An arginine sits on a strand among the aromatic side chains of a DUF6314 domain-containing protein from Rhodobacterales, and the surface around it was the target for a series of nanobody variants. Every structure and outcome below is a computed prediction, untested at the bench.

Target: MSKDSAVRQLSDFEGVWQITRKIIHADGTVARFNGTGTFVCVQSGLVYDESGALQFEMQRTDVSGAAELGPKITGTRRYFWDTPDDGSGADHVPVRFADGRAFHLVPLGGGDAAHWCDPDQYDVSYDFTQWPVWEAVWHVRGPRKDYVMTSQYCR

Starting nanobody: QVQLQESGGGLVQPGGSLRLSCAASGFTISDHNMYWVRQAPEKGLEWVSTISGGDGSTYYKESVKGRFTVSRDNAKNTLYLQMNSLKPEDAAQYYCATDEDKFPFFVPGYRGQGTQVTVSS

A model of the two together, with the target as the first chain:
């Protein structure tokens, strides 16, 4: 027998999470987000609503390395985390944008997923090994995009 | 296919004014956060201003607050930056940018060729 404490079930995500996020662009622009994400159970799975504030880091002007933060820019976003298809075993969660279009599949054991939206590539790695602290690291690349977005969730 | 084209830059004296335009195509600007960023020689890109999708709330870097005004004309699908009381420190290549349409509120890669603002006495 084996135990895999990193393997999740969709219901494990339900509830309110504190989010800390950092976005680092290859051109040097850095932004931080702090907010909350809330998963609510519905008939098709979970509805995820995120809200909080984004702040750009100003260029450093002191020797301490501490970044001055710009004003808080508030924002919200919704995704649907659908109940996995039971026809092939439920080890991935389909995630859809608010308008219903497919986004990516979250591996419940953690690890990699991707989304191609010509000409841009979105790659993500999920880490559930420190549950209930979990992390998603996105690498986004395209002709006019090149950034890494690290999101940490806790409760 | 998202396209953004900046215009309106030029040479001005300190204290002068310029109005930058950013013509957008391939998406509706009022549905997205729109950004002005700038790059001085040998420096990274620096955020300047944001106008939020939907409600149109505006945000400014502290050093430009009160001097710069971001706005949009939804009928022309065009973003503007009115820059008053220009300082030598404001000289840079200015770019407009838009949010990711796949992610919330995060800072975009799409920008045009930019428009140069030069401030000299």
């Amino acid at each position: 027998m084996s135990k895999d404490s990193a393997v999740r079930q969709l219901s494990d995500f339900e509830g309110v999470w504190q989010i800390t996020r950092k976005i680092i662009h290859a051109d040097g622009t850095v932004a931080r987000f702090n907010g909350t994400g809330t998963f609510v159970c519905v008939q098709s799975g979970l509805v995820y609503d995120e809200s909080g504030a984004l702040q750009f880091e100003m260029q450093r002007t002191d020797v301490s390395g501490a970044a001055e933060l710009g004003p808080k820019i508030t924002g919200t976003r919704r995704y649907f985390w659908d109940t996995p298809d039971d026809g092939s075993g439920a080890d991935h969660v389909p995630v859809r944008f608010a308008d219903g279009r497919a986004f990516h599949l979250v591996p419940l054991g953690g690890g990699d997923a991707a989304h191609w939206c010509d000409p841009d590539q979105y790659d993500v790695s999920y880490d559930f090994t420190q549950w209930p602290v979990w992390e998603a690291v996105w690498h986004v690349r395209g002709p006019r995009k090149d950034y890494v977005m690290t999101s940490q969730y806790c409760r | 296919q998202v396209q953004l084209q900046e215009s309106g830059g030029g040479l001005v004296q300190p204290g002068g004014s310029l109005r930058l335009s950013c013509a957008a195509s391939g998406f509706t600007i009022s549905d997205h956060n729109m950004y002005w960023v700038r790059q001085a020689p040998e420096k990274g890109l620096e955020w300047v201003s944001t106008i939020s999708g939907g409600d149109g709330s505006t945000y400014y870097k502290e050093s430009v607050k009160g001097r710069f005004t971001v706005s949009r004309d939804n009928a022309k699908n065009t973003l503007y930056l009115q820059m008053n009381s220009l300082k030598p420190e404001d000289a840079a290549q200015y770019y407009c940018a838009t949010d990711e349409d796949k992610f919330p509120f995060f800072v975009p890669g799409y920008r045009g060729q930019g428009t140069q603002v030069t401030v000299s006495s």

Numbering runs sequentially along each chain, without an antibody scheme. Every substitution was made in the binder, and the starting design served as the first lead.

The first variant was E100I/P104Y, in CDR3. E100 formed a salt bridge with target K145 and hydrogen bonds with Y122 and Y147, while P104 rested on that arginine, target R77. Modeling suggested that the binder lost affinity. Y104 reached target Y122, but I100 made no lasting contact, so the lost polar network was a likely cause.

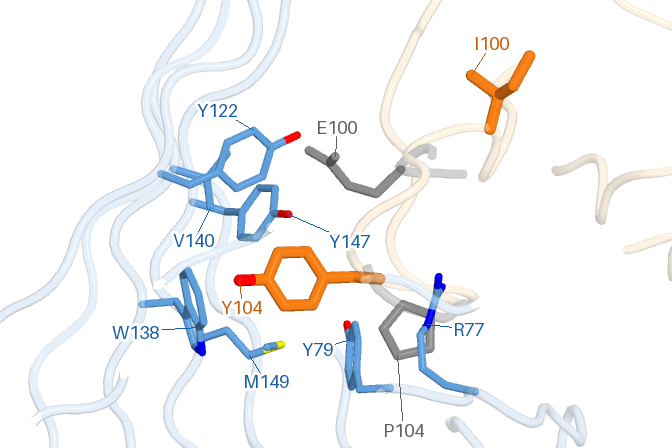
E100I/P104Y near target R77, Y122 and Y147, with old side chains gray, new ones orange and target residues blue. The close-ups each come from a single predicted structure, whose polar contacts are dashed; the text follows the consensus of the predictions, so the two can differ.

E100D shortened the acid that engaged target K145, Y122 and Y147. Predicted binding improved, and this became the current lead. Aspartate kept the salt bridge and both hydrogen bonds, and binder V2 gained a backbone hydrogen bond with target R144. The shorter side chain may have held the same network with less flexibility.

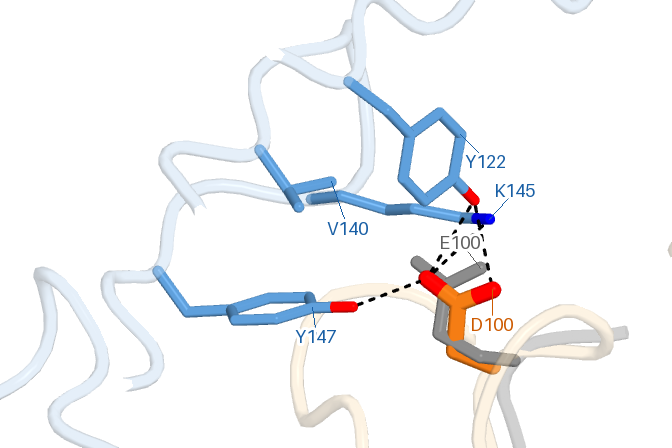
E100D beside target Y122, K145 and Y147.

Y59L/D100I replaced that aspartate along with a CDR2 tyrosine lying on target P71, K72 and I73. This variant was predicted to bind far worse. No reliable pose emerged, leaving no contacts to interpret, though removal of the acid was again a suspect.

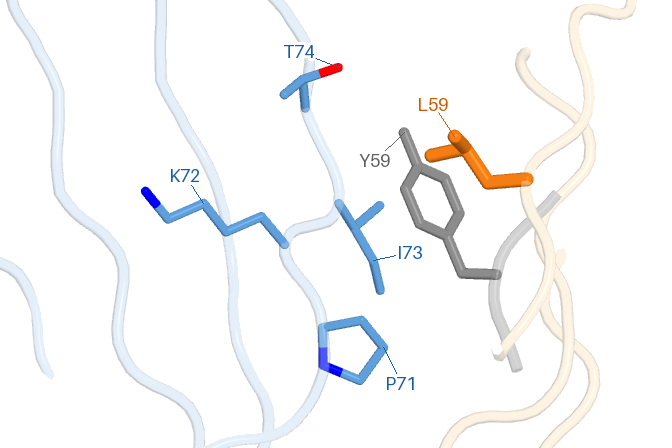
Y59L beside target P71, K72 and I73.

Y35W/D100N enlarged a CDR1 residue touching target F56 and neutralized the acid paired with target K145. In the model, affinity fell. The binder shifted, with W35 reaching target L54 and N100 making only a backbone hydrogen bond to target R77. Since asparagine is about the size of aspartate, charge may have mattered, although the tryptophan could also have moved the pose.

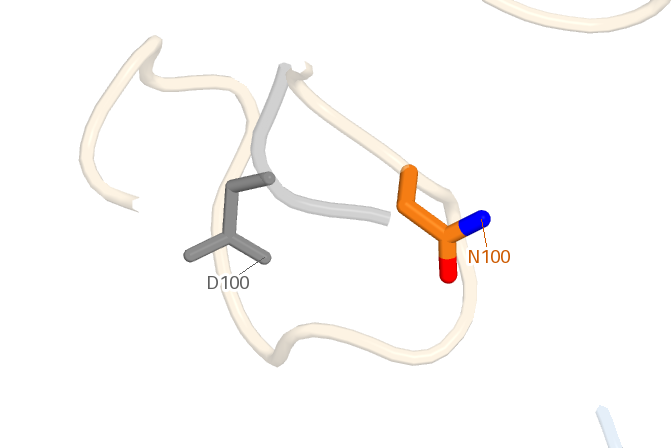
D100N, with the old binder laid onto the new pose.

F103V/P108G changed a phenylalanine nestled against the target's own F103, Y122, W138 and M149, and a proline on target H25. Computed binding deteriorated relative to the current lead. V103 kept most of those neighbors, but G108 only grazed H25. Reduced packing or a looser loop could have been responsible.

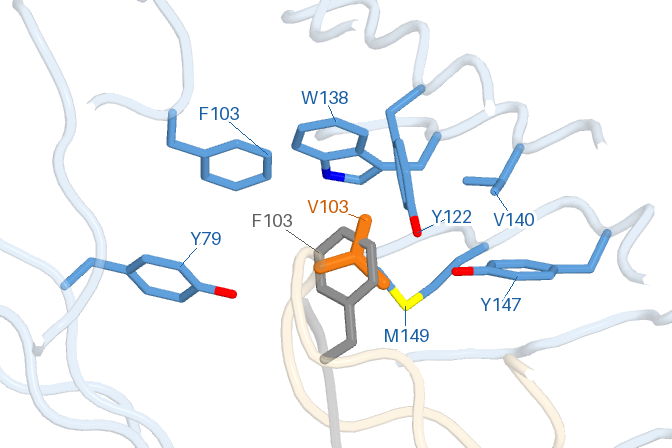
F103V among target F103, Y122, W138 and M149.

In S52Y/F106L, the original serine had no stable contact, while F106 touched target T29 and F56 and made a backbone hydrogen bond with H25. The variant was expected to bind far worse. L106 settled on a different patch, including target F33, L54 and I73, and Y52 merely brushed target T74 and G75. The rearrangement may have been costly, but neither substitution was tried alone.

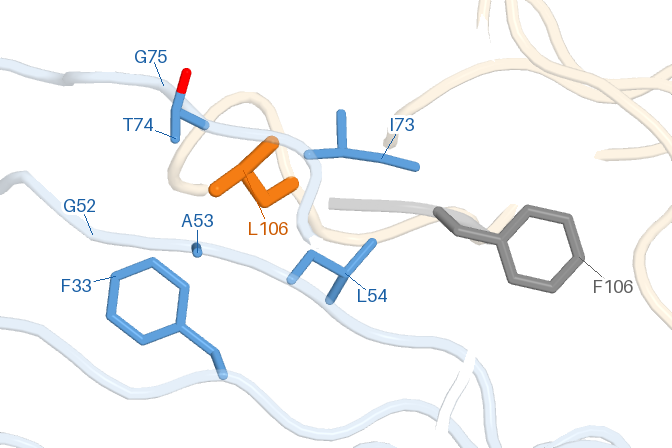
F106L near target F33, L54 and I73, with the old binder laid onto the new pose.

F103A/F106G removed two rings, one against target W138 and its neighbors, the other against target T29 and F56. Modeling suggested a gain in affinity, and both substitutions joined E100D in the current lead. A103 made backbone hydrogen bonds with target R77 and Y79, G106 made little contact, and binder P104 now packed against target W138. Less bulk perhaps let the loop seat better, though the credit belongs to the pair.

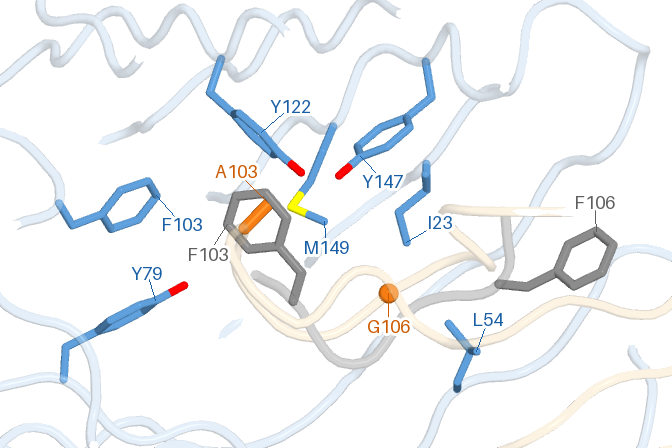
F103A/F106G near target I23, L54, Y79 and Y122.

Y35L put an aliphatic side chain where a ring had met target F56. Predicted binding weakened. Leucine still touched F56, but binder N33 lost its hydrogen bond to the backbone of target T74. Tyrosine's shape may have suited this spot better.

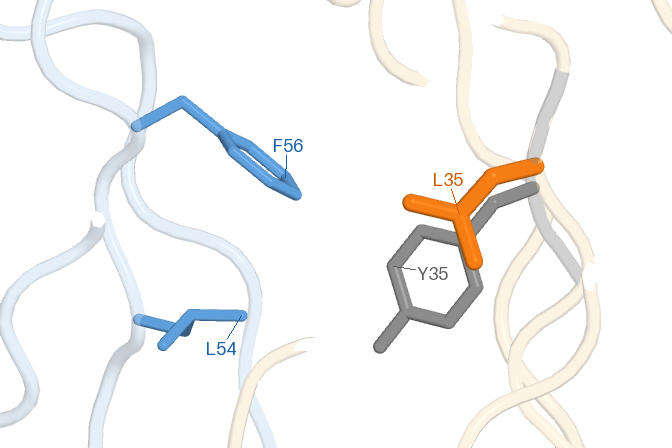
Y35L beside target L54 and F56.

D99L/F105I altered an aspartate that just grazed target R77 and a phenylalanine spread across target F33, L54, T74, G75 and R77. The variant was modeled to bind worse. L99 made only glancing contacts, while I105 kept the backbone hydrogen bonds to target R21 and E50 but no longer reached L54 or T74. A branched side chain may have covered this patch less well than a flat ring.

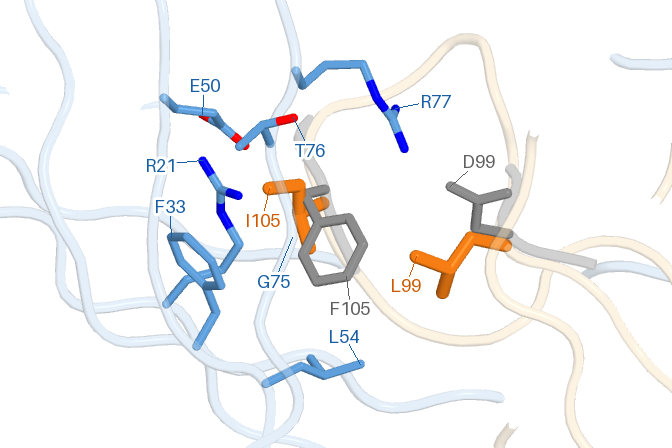
D99L/F105I near target F33, L54 and R77.

P108L replaced a proline that by now rested on target F56. The binder gained predicted affinity, and the substitution was carried forward. L108 kept F56, added packing on target H25 and T29, and formed a backbone hydrogen bond with H25. Leucine offers both longer reach and a backbone NH that proline lacks, and either could have helped.

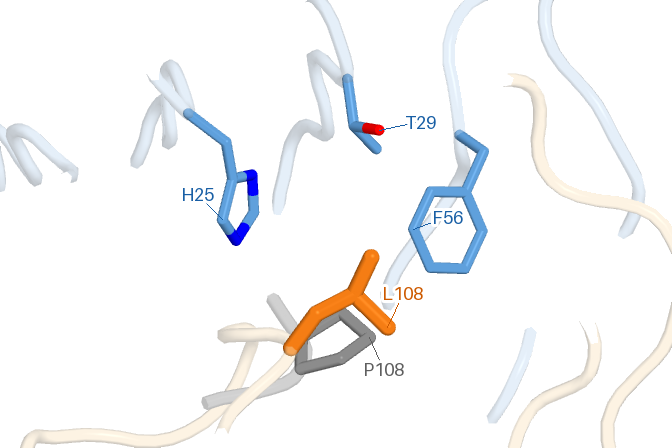
P108L beside target H25, T29 and F56.

In the current lead, binder D99 now formed a salt bridge with target R77, and binder G109 skimmed target R144 and K145. With D99G/G109P, computed binding deteriorated sharply. P109 packed against target K145 and Y147, but the bridge vanished and binder L108 lost its packing on target H25. Both the missing charge and altered loop geometry were plausible causes.

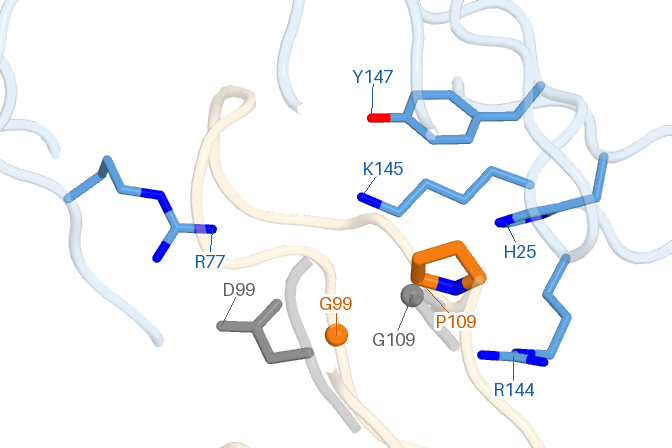
D99G/G109P near target H25, R77, K145 and Y147.

T50L enlarged a CDR2 residue touching target I73. This variant was predicted to bind far worse. Leucine still met I73, but binder W47 lost its contact there, binder Y59 left target K72, and binder L45 lost a backbone hydrogen bond with target T29. The extra bulk probably displaced its neighbors.

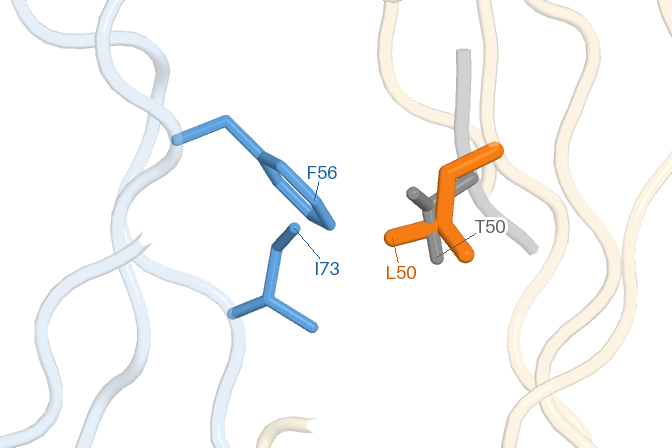
T50L beside target F56 and I73.

D99L/F105I was then made in the lead carrying L108, where D99 paired with target R77 and F105 still covered the patch around target F33. Modeling suggested a large loss of affinity. I105 behaved as before, and L99 packed on target L54 in place of the salt bridge. Having that bridge to lose may explain the steeper penalty.

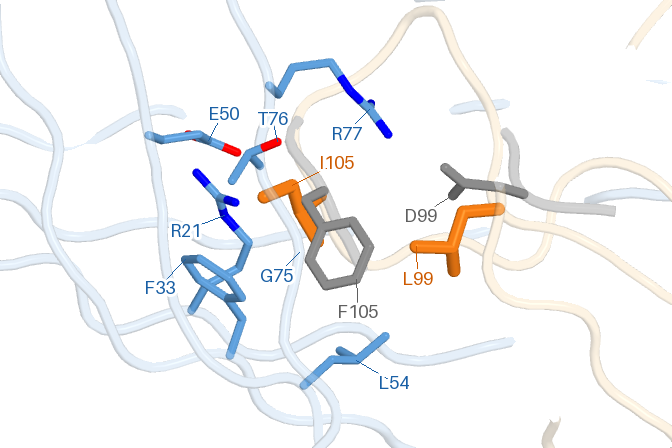
D99L/F105I near target R21, F33, E50, L54 and R77.

A103M lengthened a residue that held target R77 and Y79 through backbone hydrogen bonds. Predicted binding declined versus the current lead. Methionine kept those bonds and added packing on target Y122, W138, V140, Y147 and M149, so its own contacts did not explain the result. Binder P104 did lose target W138, hinting at competition for space.

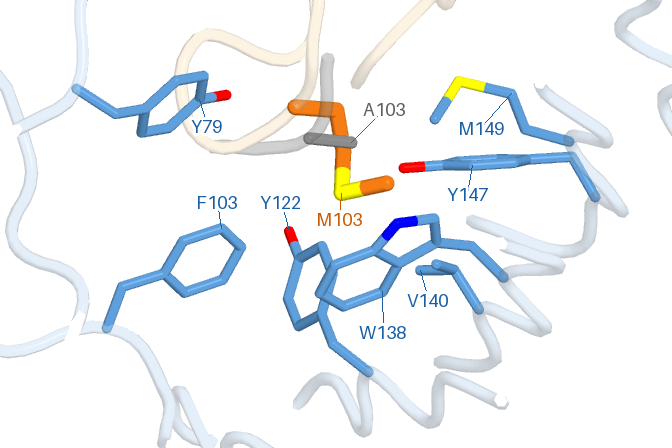
A103M among target Y122, W138, Y147 and M149.

Y59V trimmed the tyrosine on target P71, K72 and I73. The variant was expected to bind about as well, and the lead stayed unchanged. Valine kept P71 and I73, which apparently sufficed. The salt bridge from binder D99 to target R77 also disappeared, suggesting that it was not indispensable.

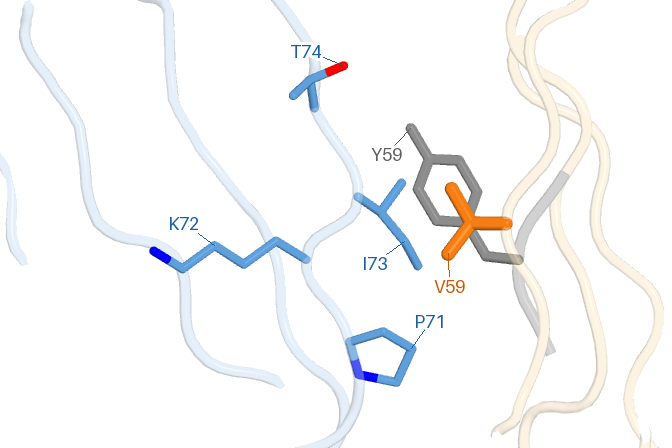
Y59V beside target P71, K72 and I73.

I29V shortened a CDR1 residue with no persistent target contact. In the model, the binder retained its affinity, and the substitution was not kept. Valine likewise stayed clear of the target, which probably explains the indifference.

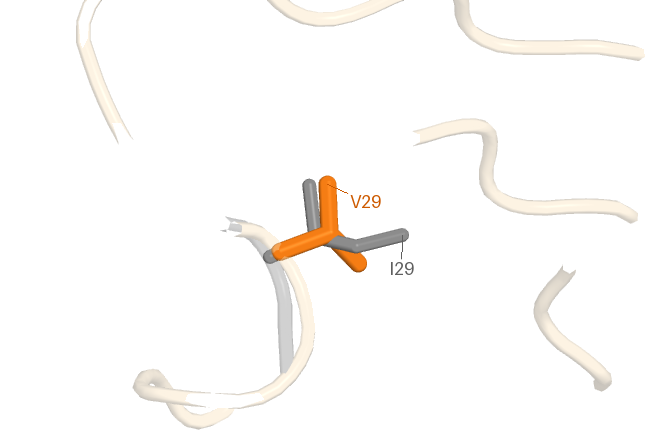
I29V, with no target residue close enough to draw.

The best design overall carried E100D/F103A/F106G/P108L. It had a confidently modeled interface and was predicted to bind far better than the start.

Its sequence: QVQLQESGGGLVQPGGSLRLSCAASGFTISDHNMYWVRQAPEKGLEWVSTISGGDGSTYYKESVKGRFTVSRDNAKNTLYLQMNSLKPEDAAQYYCATDDDKAPFGVLGYRGQGTQVTVSS

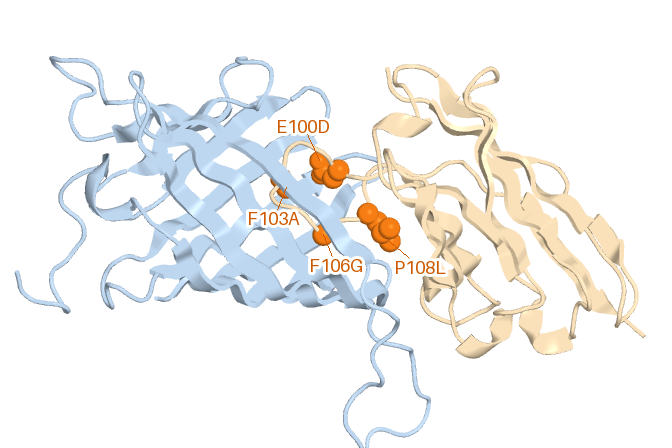
The whole complex, with the target pale blue, the binder pale orange and the side chains changed by E100D/F103A/F106G/P108L as orange spheres.

Against this target, the predictions favored an interface carried mainly by CDR3. They preferred a short acid at binder position 100, facing target K145, Y122 and Y147, and leucine at 108, against target H25, T29 and F56. Small residues at binder positions 103 and 106 did well together, with the backbone at 103 bonding to target R77 and Y79. Paired substitutions gave less direct support for keeping binder F105 over target F33 and L54, and binder D99 near target R77.

Outside that loop, the predictions favored binder Y35 against target F56 and the compact T50 against target I73, while positions 29 and 59 tolerated valine. They argued against variants lacking the charge at 100, and against added bulk such as leucine at 50 or methionine at 103, even where the larger side chain touched more of the target.